# Tuning a minibinder against odorant-binding protein 19a

The target was putative odorant-binding protein 19a from Panheteroptera, possibly just one domain of it. The site was mostly helical and rich in methionine and leucine, with glutamines and lysines offering polar contacts.

Target sequence: MGPSRTIVLVTTFTLTTLLLITNTNGAMSEAQMKQAMKTLRGMCLGKSGVTTETLDKMQEGVFNDDDRNLKCYLGCIMGMLQVVKNNKISLKMVKSQVAKMLEPDMGKRLIAAFEGCKDTVGEDNCDLAYKFAKCIYVADSSAFIVP

Starting 74-residue minibinder: DAFEYMREFLIIMVQAGFTPEEAQDTATAMVNYHFDNSDDGLDDDEREALKASYVAGLSPVIAEAAAELEASSD

Folding the sequences together gives this model.
């Protein structure tokens, strides 16, 4: 008889469970990050009317200065995360979020990009969020993540 | 359902090590943004009542997630 399927399944489940547990102590697991990104998208996608095609293109660096729905999607995301409020950028909460949610090296790169872009100005929350996201992409495209 | 997305996000925040206060501040921000940017036809009093109702519903979610995390850490 070849390797027992029961032993393999139990071992795989146990290892997967242990990895998820160990990944919660100071940084989110990949599964937790995926779920957090899904909830943010769920809160903001329908409100803005942006298409998932547009978001996929932006993740690859293809911005659209004429797409108001995209700008307001980003305004929603950054408003939910307390980055953009009343046409101003605040980094206090997002720095704490990054420190707890991301691996240290990625977190440092993203915070550096945020600090480099904190003086961005816009006409409203949607325009500000869009320009801020674009600034971050230019500063460090490898740290740029669209929810 | 916006409440369920908020609930899931706040549970993840607590699991990632955010304090109940930080999670509560986020809950308030998400609820405010959601209702302030909805085409819901509500007057100001109705909107503020719904915001309060959502925040009241999310507060025990945060507290329960924090208690569960502490119990599993013992």
């Amino acid at each position: 008889m070849g390797p027992s399927r029961t032993i393999v399944l139990v071992t795989t489940f146990t290892l997967t469970t242990l990895l998820l547990i160990t990944n919660t102590n100071g940084a989110m697991s990949e599964a937790q990050m995926k779920q957090a990104m899904k909830t943010l998208r769920g809160m903001c996608l329908g409100k803005s009317g942006v298409t998932t095609e547009t978001l996929d293109k932006m993740q690859e660096g293809v911005f659209n200065d004429d797409d108001r729905n995209l700008k307001c999607y980003l305004g929603c995301i950054m408003g939910m995360l307390q980055v953009v409020k009343n046409n101003k950028i605040s980094l206090k909460m997002v720095k704490s979020q990054v420190a707890k949610m991301l691996e240290p090296d990625m977190g440092k790169r993203l915070i550096a990009a945020f600090e480099g872009c904190k003086d961005t100005v816009g006409e409203d929350n949607c325009d500000l969020a869009y320009k801020f996201a674009k600034c971050i992409y230019v500063a460090d495209s490898s740290a740029f993540i669209v929810p | 359902d916006a409440f369920e997305y908020m609930r899931e996000f706040l549970i993840i925040m607590v699991q990632a090590g955010f304090t109940p206060e930080e999670a509560q501040d986020t809950a308030t921000a998400m609820v405010n943004y959601h209702f302030d940017n909805s085409d819901d036809g509500l007057d100001d009093d109705e909107r503020e009542a719904l915001k309060a109702s959502y925040v009241a519903g999310l507060s025990p979610v945060i507290a329960e997630a924090a208690a569960e995390l502490e119990a599993s850490s013992d």

The binder met the site with two helices and adjoining loops. All structures and changes in binding below came from computation, not experiment.

## 1. Tyr5→Asp

Binder Tyr5, in helix 1, lay against target Thr39, Gly42 and Met43. The mutation was predicted to be deleterious. Asp5 kept only Met43, probably because a short carboxylate covers less surface than a ring.

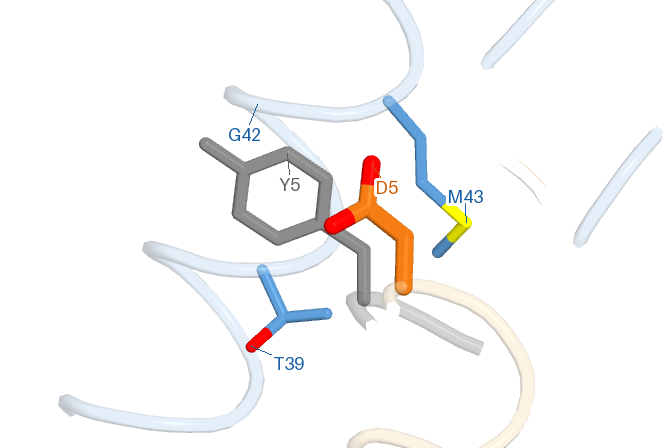
Tyr5→Asp beside Thr39, Gly42 and Met43, with the old side chain gray, the new one orange and target residues blue. Only one of the repeated predictions is pictured each time, with dashes for its possible hydrogen bonds; the discussion ignores those that don't recur across predictions.

## 2. Tyr5→Glu

A longer acid replaced the same ring over target Thr39, Gly42 and Met43. Predicted affinity fell. Glu5 reached Gly42 and Met43 but missed Thr39, and this uncharged patch apparently offered little in return.

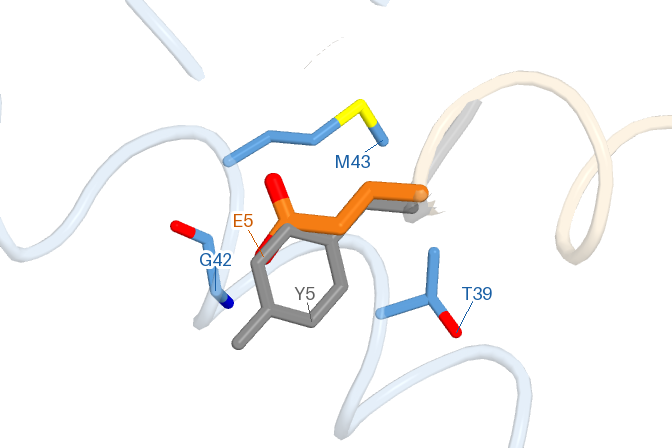
Tyr5→Glu near target Thr39, Gly42 and Met43.

## 3. Tyr5→Asp, Phe9→Tyr, Asn37→His

Besides Tyr5, this variant changed binder Phe9, which rested on target Ala36, Leu40 and Leu81, and helix 2's Asn37, which grazed Lys47. Predicted affinity rose, making this the current lead.

Tyr9 gave up Leu81 but hydrogen-bonded to target Gln97. Asp5 now touched all three of Tyr5's partners, while His37 remained peripheral. The new hydrogen bond is a plausible explanation, especially as Asp5 alone had been unfavorable, but neither Tyr9 nor His37 was tested separately.

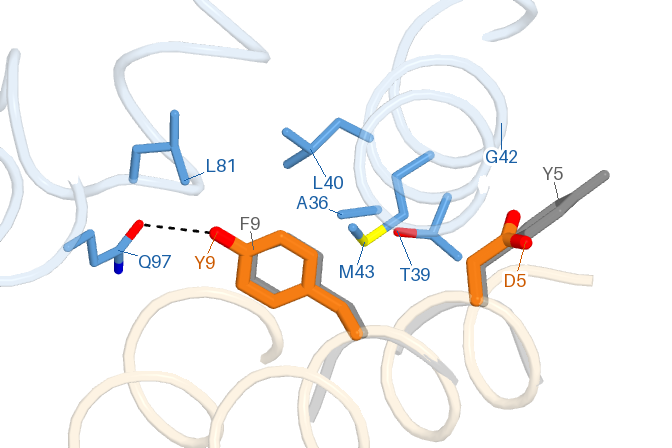
Phe9→Tyr and Tyr5→Asp among target Ala36, Thr39, Leu40, Met43 and Gln97.

## 4. His37→Phe

The current lead's His37 only brushed target Lys47. With phenylalanine, predicted affinity decreased sharply. Phe37 contacted Lys47 and Cys76, but binder Tyr9 lost its hydrogen bond and Asp5 lost Thr39 and Gly42. Extra contact here may have unsettled helix 1.

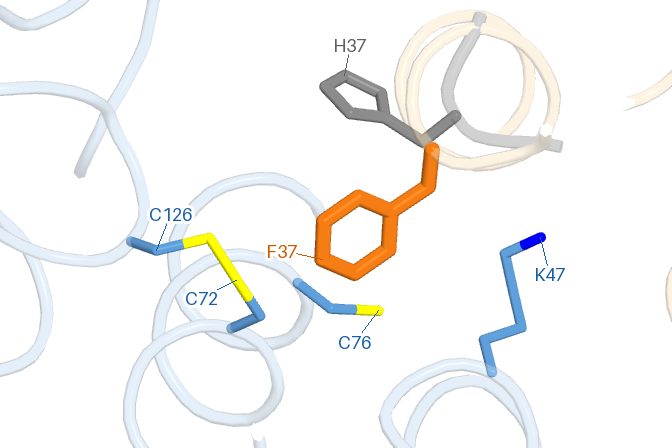
His37→Phe near target Lys47 and Cys76.

## 5. Glu22→Ala, Ala29→Glu, Met30→Phe

In binder helix 2, Glu22 formed a salt bridge with target Lys100, Ala29 touched Gln82, and Met30 lay on Met43 and Met80. The combination was predicted to be strongly deleterious. No reliable binding arrangement emerged, so the lost charge pair and the two bulkier residues all remained suspects.

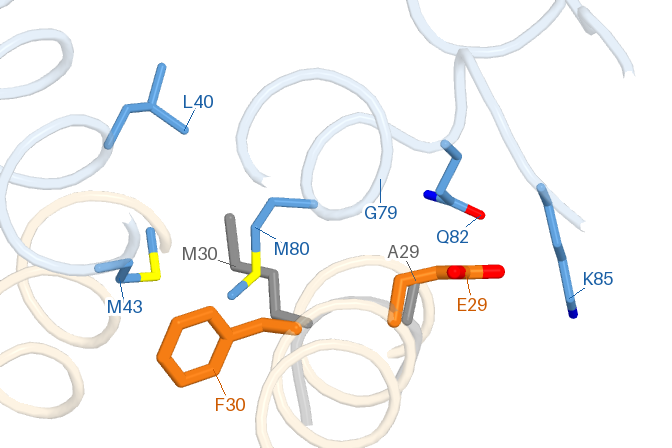
Met30→Phe and Ala29→Glu, superimposed on the earlier design's pose, near target Met43, Met80 and Gln82.

## 6. Glu8→Asp, Asp25→Glu, His37→Glu

All three binder residues were marginal, with Glu8 near target Gln35 and Thr39, Asp25 near Gln82, and His37 near Lys47. Predicted affinity fell. The replacements stayed marginal, and Glu37 made no salt bridge with Lys47. The contacts did not clearly explain the decline.

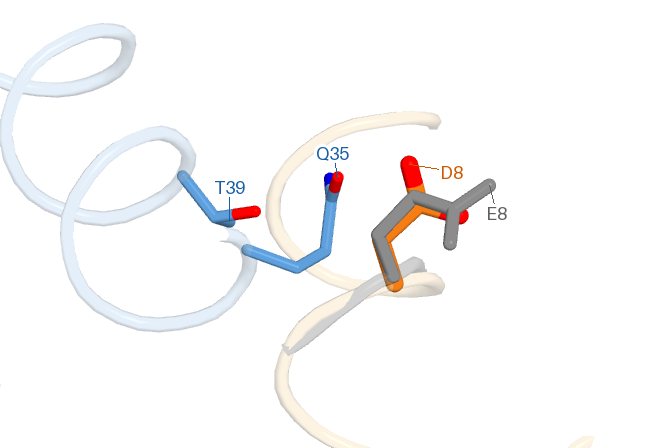
Glu8→Asp beside target Gln35 and Thr39.

## 7. Phe18→Tyr

Phe18, in the binder's loop between helices 1 and 2, nestled against target Ser96, Gln97, Lys100 and Met101. Adding a hydroxyl caused a large fall in predicted affinity. Tyr18 hydrogen-bonded to the Gln97 backbone but left Ser96, and binder Tyr9 lost its own bond to Gln97. Accommodating the hydroxyl probably disturbed a close fit.

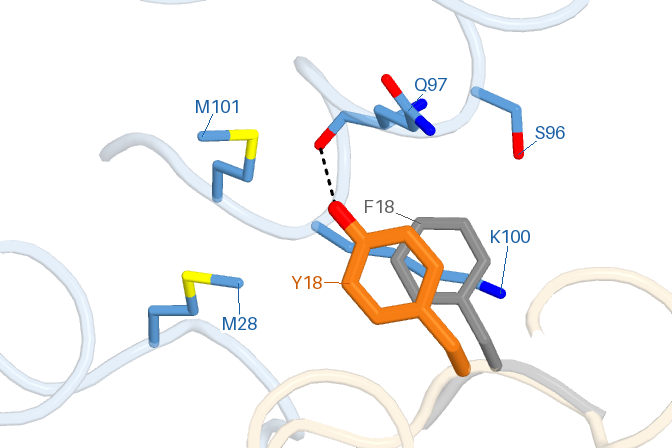
Phe18→Tyr against target Ser96, Gln97, Lys100 and Met101.

## 8. Ala16→Ile

Binder Ala16, ending helix 1, lightly touched target Gly26, Met28, Lys100 and Met101. Predicted affinity decreased. Ile16 leaned on Met28 and Lys100, but the binder lost Gly17's backbone hydrogen bond to Lys100 and Phe18's contact with Met101. The branched side chain may have crowded the loop.

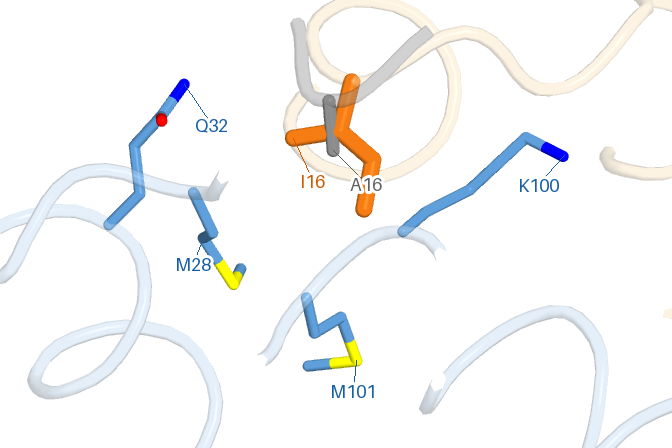
Ala16→Ile between target Met28, Lys100 and Met101.

## 9. Glu8→Asp, Glu22→Trp, Ala29→Gly

Binder Glu8 skimmed target Gln35 and Thr39, Glu22 paired with Lys100, and Ala29 met Gln82. Together the mutations were predicted to be roughly neutral, and the current lead stayed. Trp22 rested on Gln97, Asp8 remained marginal and Gly29 made no lasting contact. New packing, including binder Tyr9 on target Met43, may have offset the lost salt bridge.

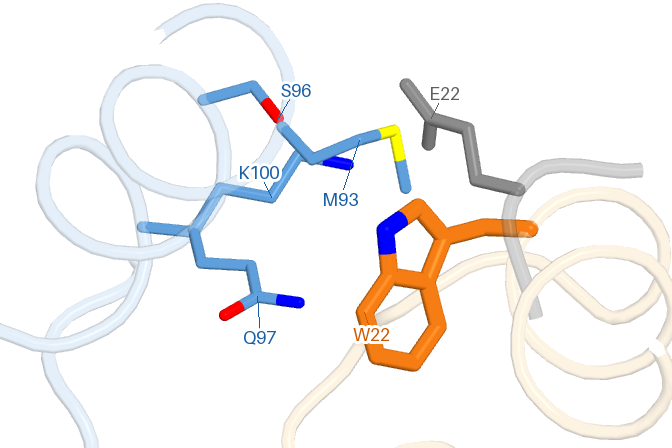
Glu22→Trp near target Gln97 and Lys100.

## 10. Tyr9→Trp, Gln15→Leu, Asp25→Glu

Binder Tyr9 touched target Ala36 and Leu40 and hydrogen-bonded to Gln97. Gln15 hydrogen-bonded to Gln32, and Asp25 grazed Gln82. Predicted affinity fell steeply.

Trp9 spread onto Thr39, Met43, Leu81 and Met101, Leu15 lost steady contact, and Glu25 just reached Met93. Both hydrogen bonds and the Glu22 salt bridge disappeared. Broader packing apparently could not compensate, though no single mutation could be blamed.

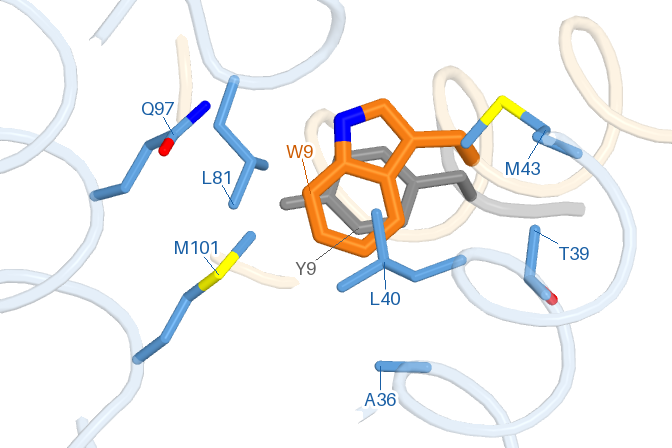
Tyr9→Trp among target Ala36, Leu40, Met43, Leu81 and Gln97.

## 11. Tyr9→His

Here Tyr9, with its contacts to target Ala36, Leu40 and Gln97, was changed alone. Histidine was predicted to be highly deleterious. It hydrogen-bonded to Thr39 instead, and the binder shifted, breaking the bonds from Gln15 to target Gln32 and from Gly17 to Lys100. The smaller ring probably could not span to Gln97.

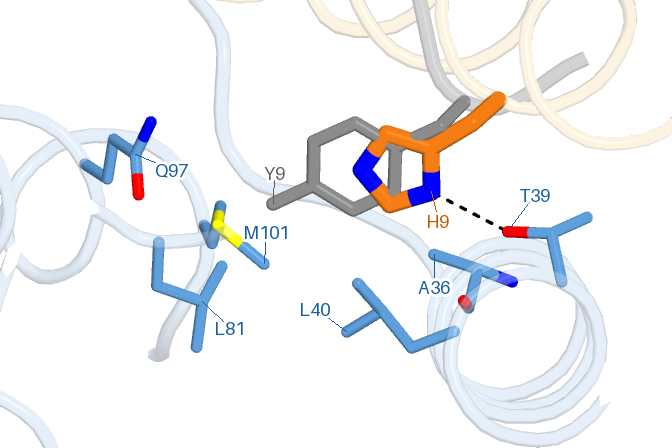
Tyr9→His near target Ala36, Thr39, Leu40 and Gln97.

## 12. Glu22→Asp

This mutation shortened the binder's salt-bridge partner for target Lys100 by one carbon. Predicted affinity decreased. Asp22 merely brushed Met93, and Gly17 also lost its bond to Lys100, suggesting that charge without reach was insufficient.

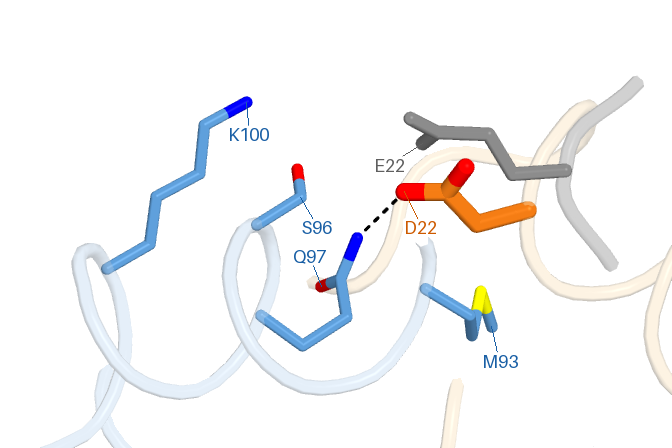
Glu22→Asp near target Met93 and Lys100.

## 13. Asp5→Glu, Ala16→Lys, Glu22→Asn

Binder Asp5 covered target Thr39, Gly42 and Met43, Ala16 sat loosely near Met28, Lys100 and Met101, and Glu22 paired with Lys100. A large decrease in predicted affinity followed. Lys16 hydrogen-bonded to Gln32 and touched Met101, but Glu5 kept only Thr39 and Asn22 lacked the salt bridge. Removing an acid while adding a positive charge near Lys100 may have contributed.

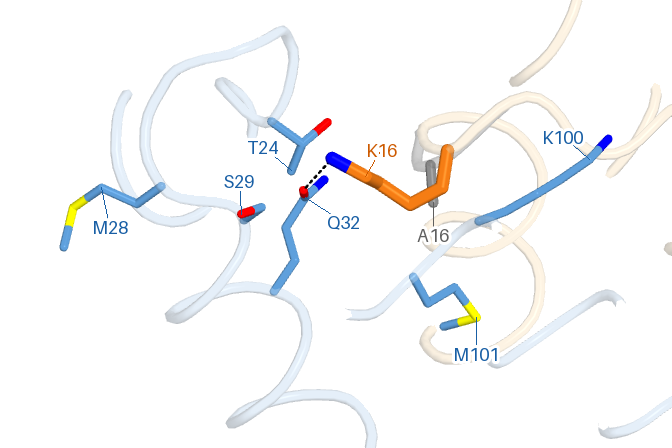
Ala16→Lys near target Gln32, Lys100 and Met101.

## 14. Glu22→Trp

This time tryptophan replaced the binder's acidic partner for target Lys100 with no accompanying mutations. Predicted affinity fell. Trp22 lay on Met93 and Gln97, but the salt bridge and Tyr9's hydrogen bond were gone. The neutral result in variant 9 therefore seemed to depend on its other mutations.

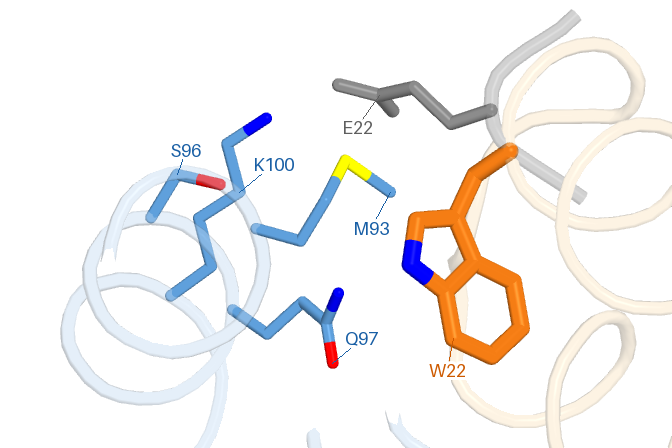
Glu22→Trp beside target Met93, Gln97 and Lys100.

## 15. Glu22→Ser

A small, uncharged residue replaced binder Glu22 opposite target Lys100. Serine was predicted to be strongly deleterious. It made no stable contact, and Gly17's bond to Lys100 broke. It probably fared so poorly because it supplied neither charge nor compensating packing.

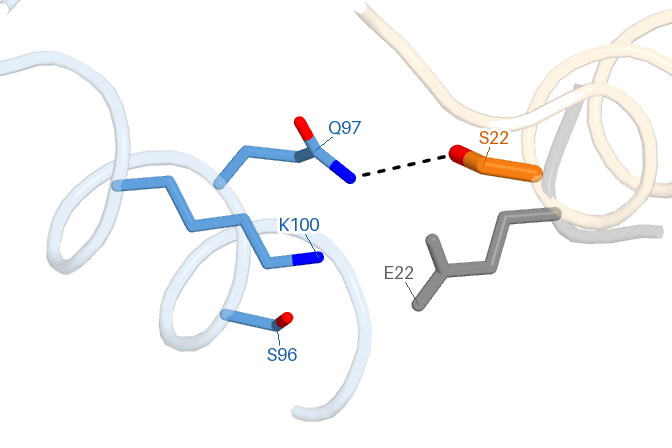
Glu22→Ser near target Ser96, Gln97 and Lys100.

## 16. Glu8→Asp, Ile12→Pro, Asp25→Glu

Binder Ile12, in helix 1, sat against target Met28, Gln35 and Ala36, while Glu8 and Asp25 were peripheral. Predicted affinity dropped sharply. Pro12 only skimmed Met28 and Gln32, Asp8 stayed marginal, and Glu25 met Met93. Proline, which disrupts helical hydrogen bonding, was the likeliest cause, although it was not tested alone.

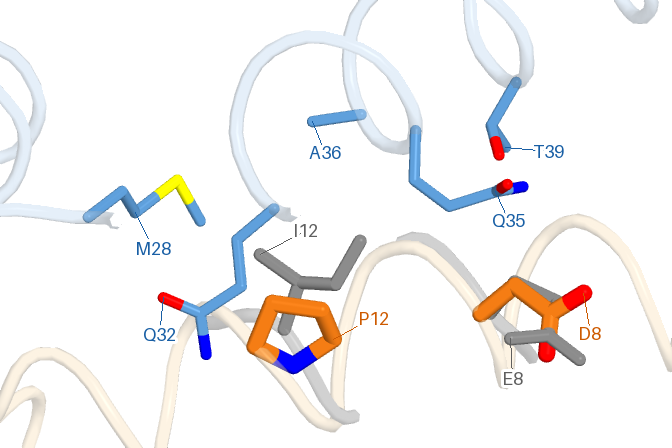
Ile12→Pro and Glu8→Asp near target Met28, Gln35, Ala36 and Thr39.

## 17. Thr26→Trp

Binder Thr26, in helix 2, made only glancing contact with target Gln82, Met93 and Gln97. The mutation was predicted to be beneficial and was kept. Trp26 packed against all three, plus Leu81 and Val94, while binder Tyr9 gained packing on Met43, Gln97 and Met101. The indole probably filled an underused, largely hydrophobic space, outweighing the loss of binder Tyr33's hydrogen bond to the Cys76 backbone.

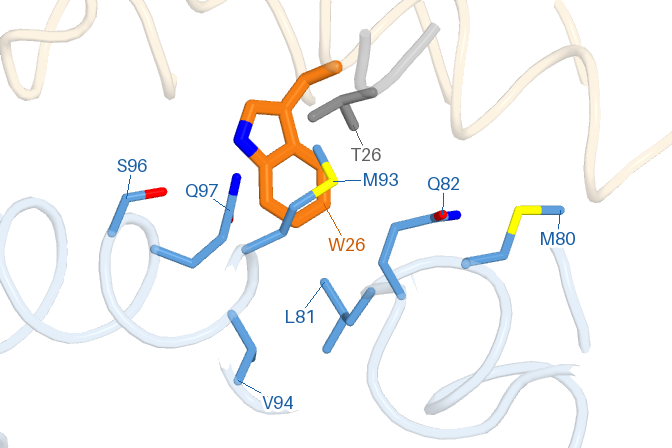
Thr26→Trp among target Leu81, Gln82, Met93, Val94 and Gln97.

## What this target wants

Variant 17 was best overall, carrying Tyr5→Asp, Phe9→Tyr, Thr26→Trp and Asn37→His. Its modelled interface was confident, and its predicted affinity was far above the starting design's.

Final sequence: DAFEDMREYLIIMVQAGFTPEEAQDWATAMVNYHFDHSDDGLDDDEREALKASYVAGLSPVIAEAAAELEASSD

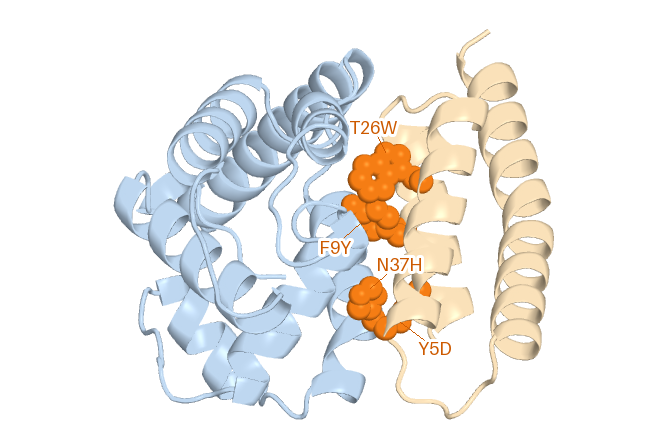
The final complex, with the target pale blue, the binder pale orange and side chains that differ from the start as orange spheres.

The predictions favored three aromatic anchors on the binder: Tyr9 spanning target Ala36, Leu40 and Gln97, Phe18 against Lys100 and Met101, and Trp26 on the Leu81, Met93 and Val94 patch. Binder Ile12, Met30 and Tyr33 added hydrophobic packing, while Gln15 and the Gly17 backbone hydrogen-bonded to target Gln32 and Lys100.

They also favored a small residue at binder position 16 and glutamate at 22, although the Lys100 salt bridge was not among the final model's main contacts. Asp5 and His37 were supported only in combination with Tyr9.

Choices to avoid, on these predictions, were histidine at 9, tyrosine at 18, phenylalanine at 37, shorter residues at 22 and probably proline at 12. New contacts tended not to pay when they displaced existing bonds to target Gln97 or Lys100.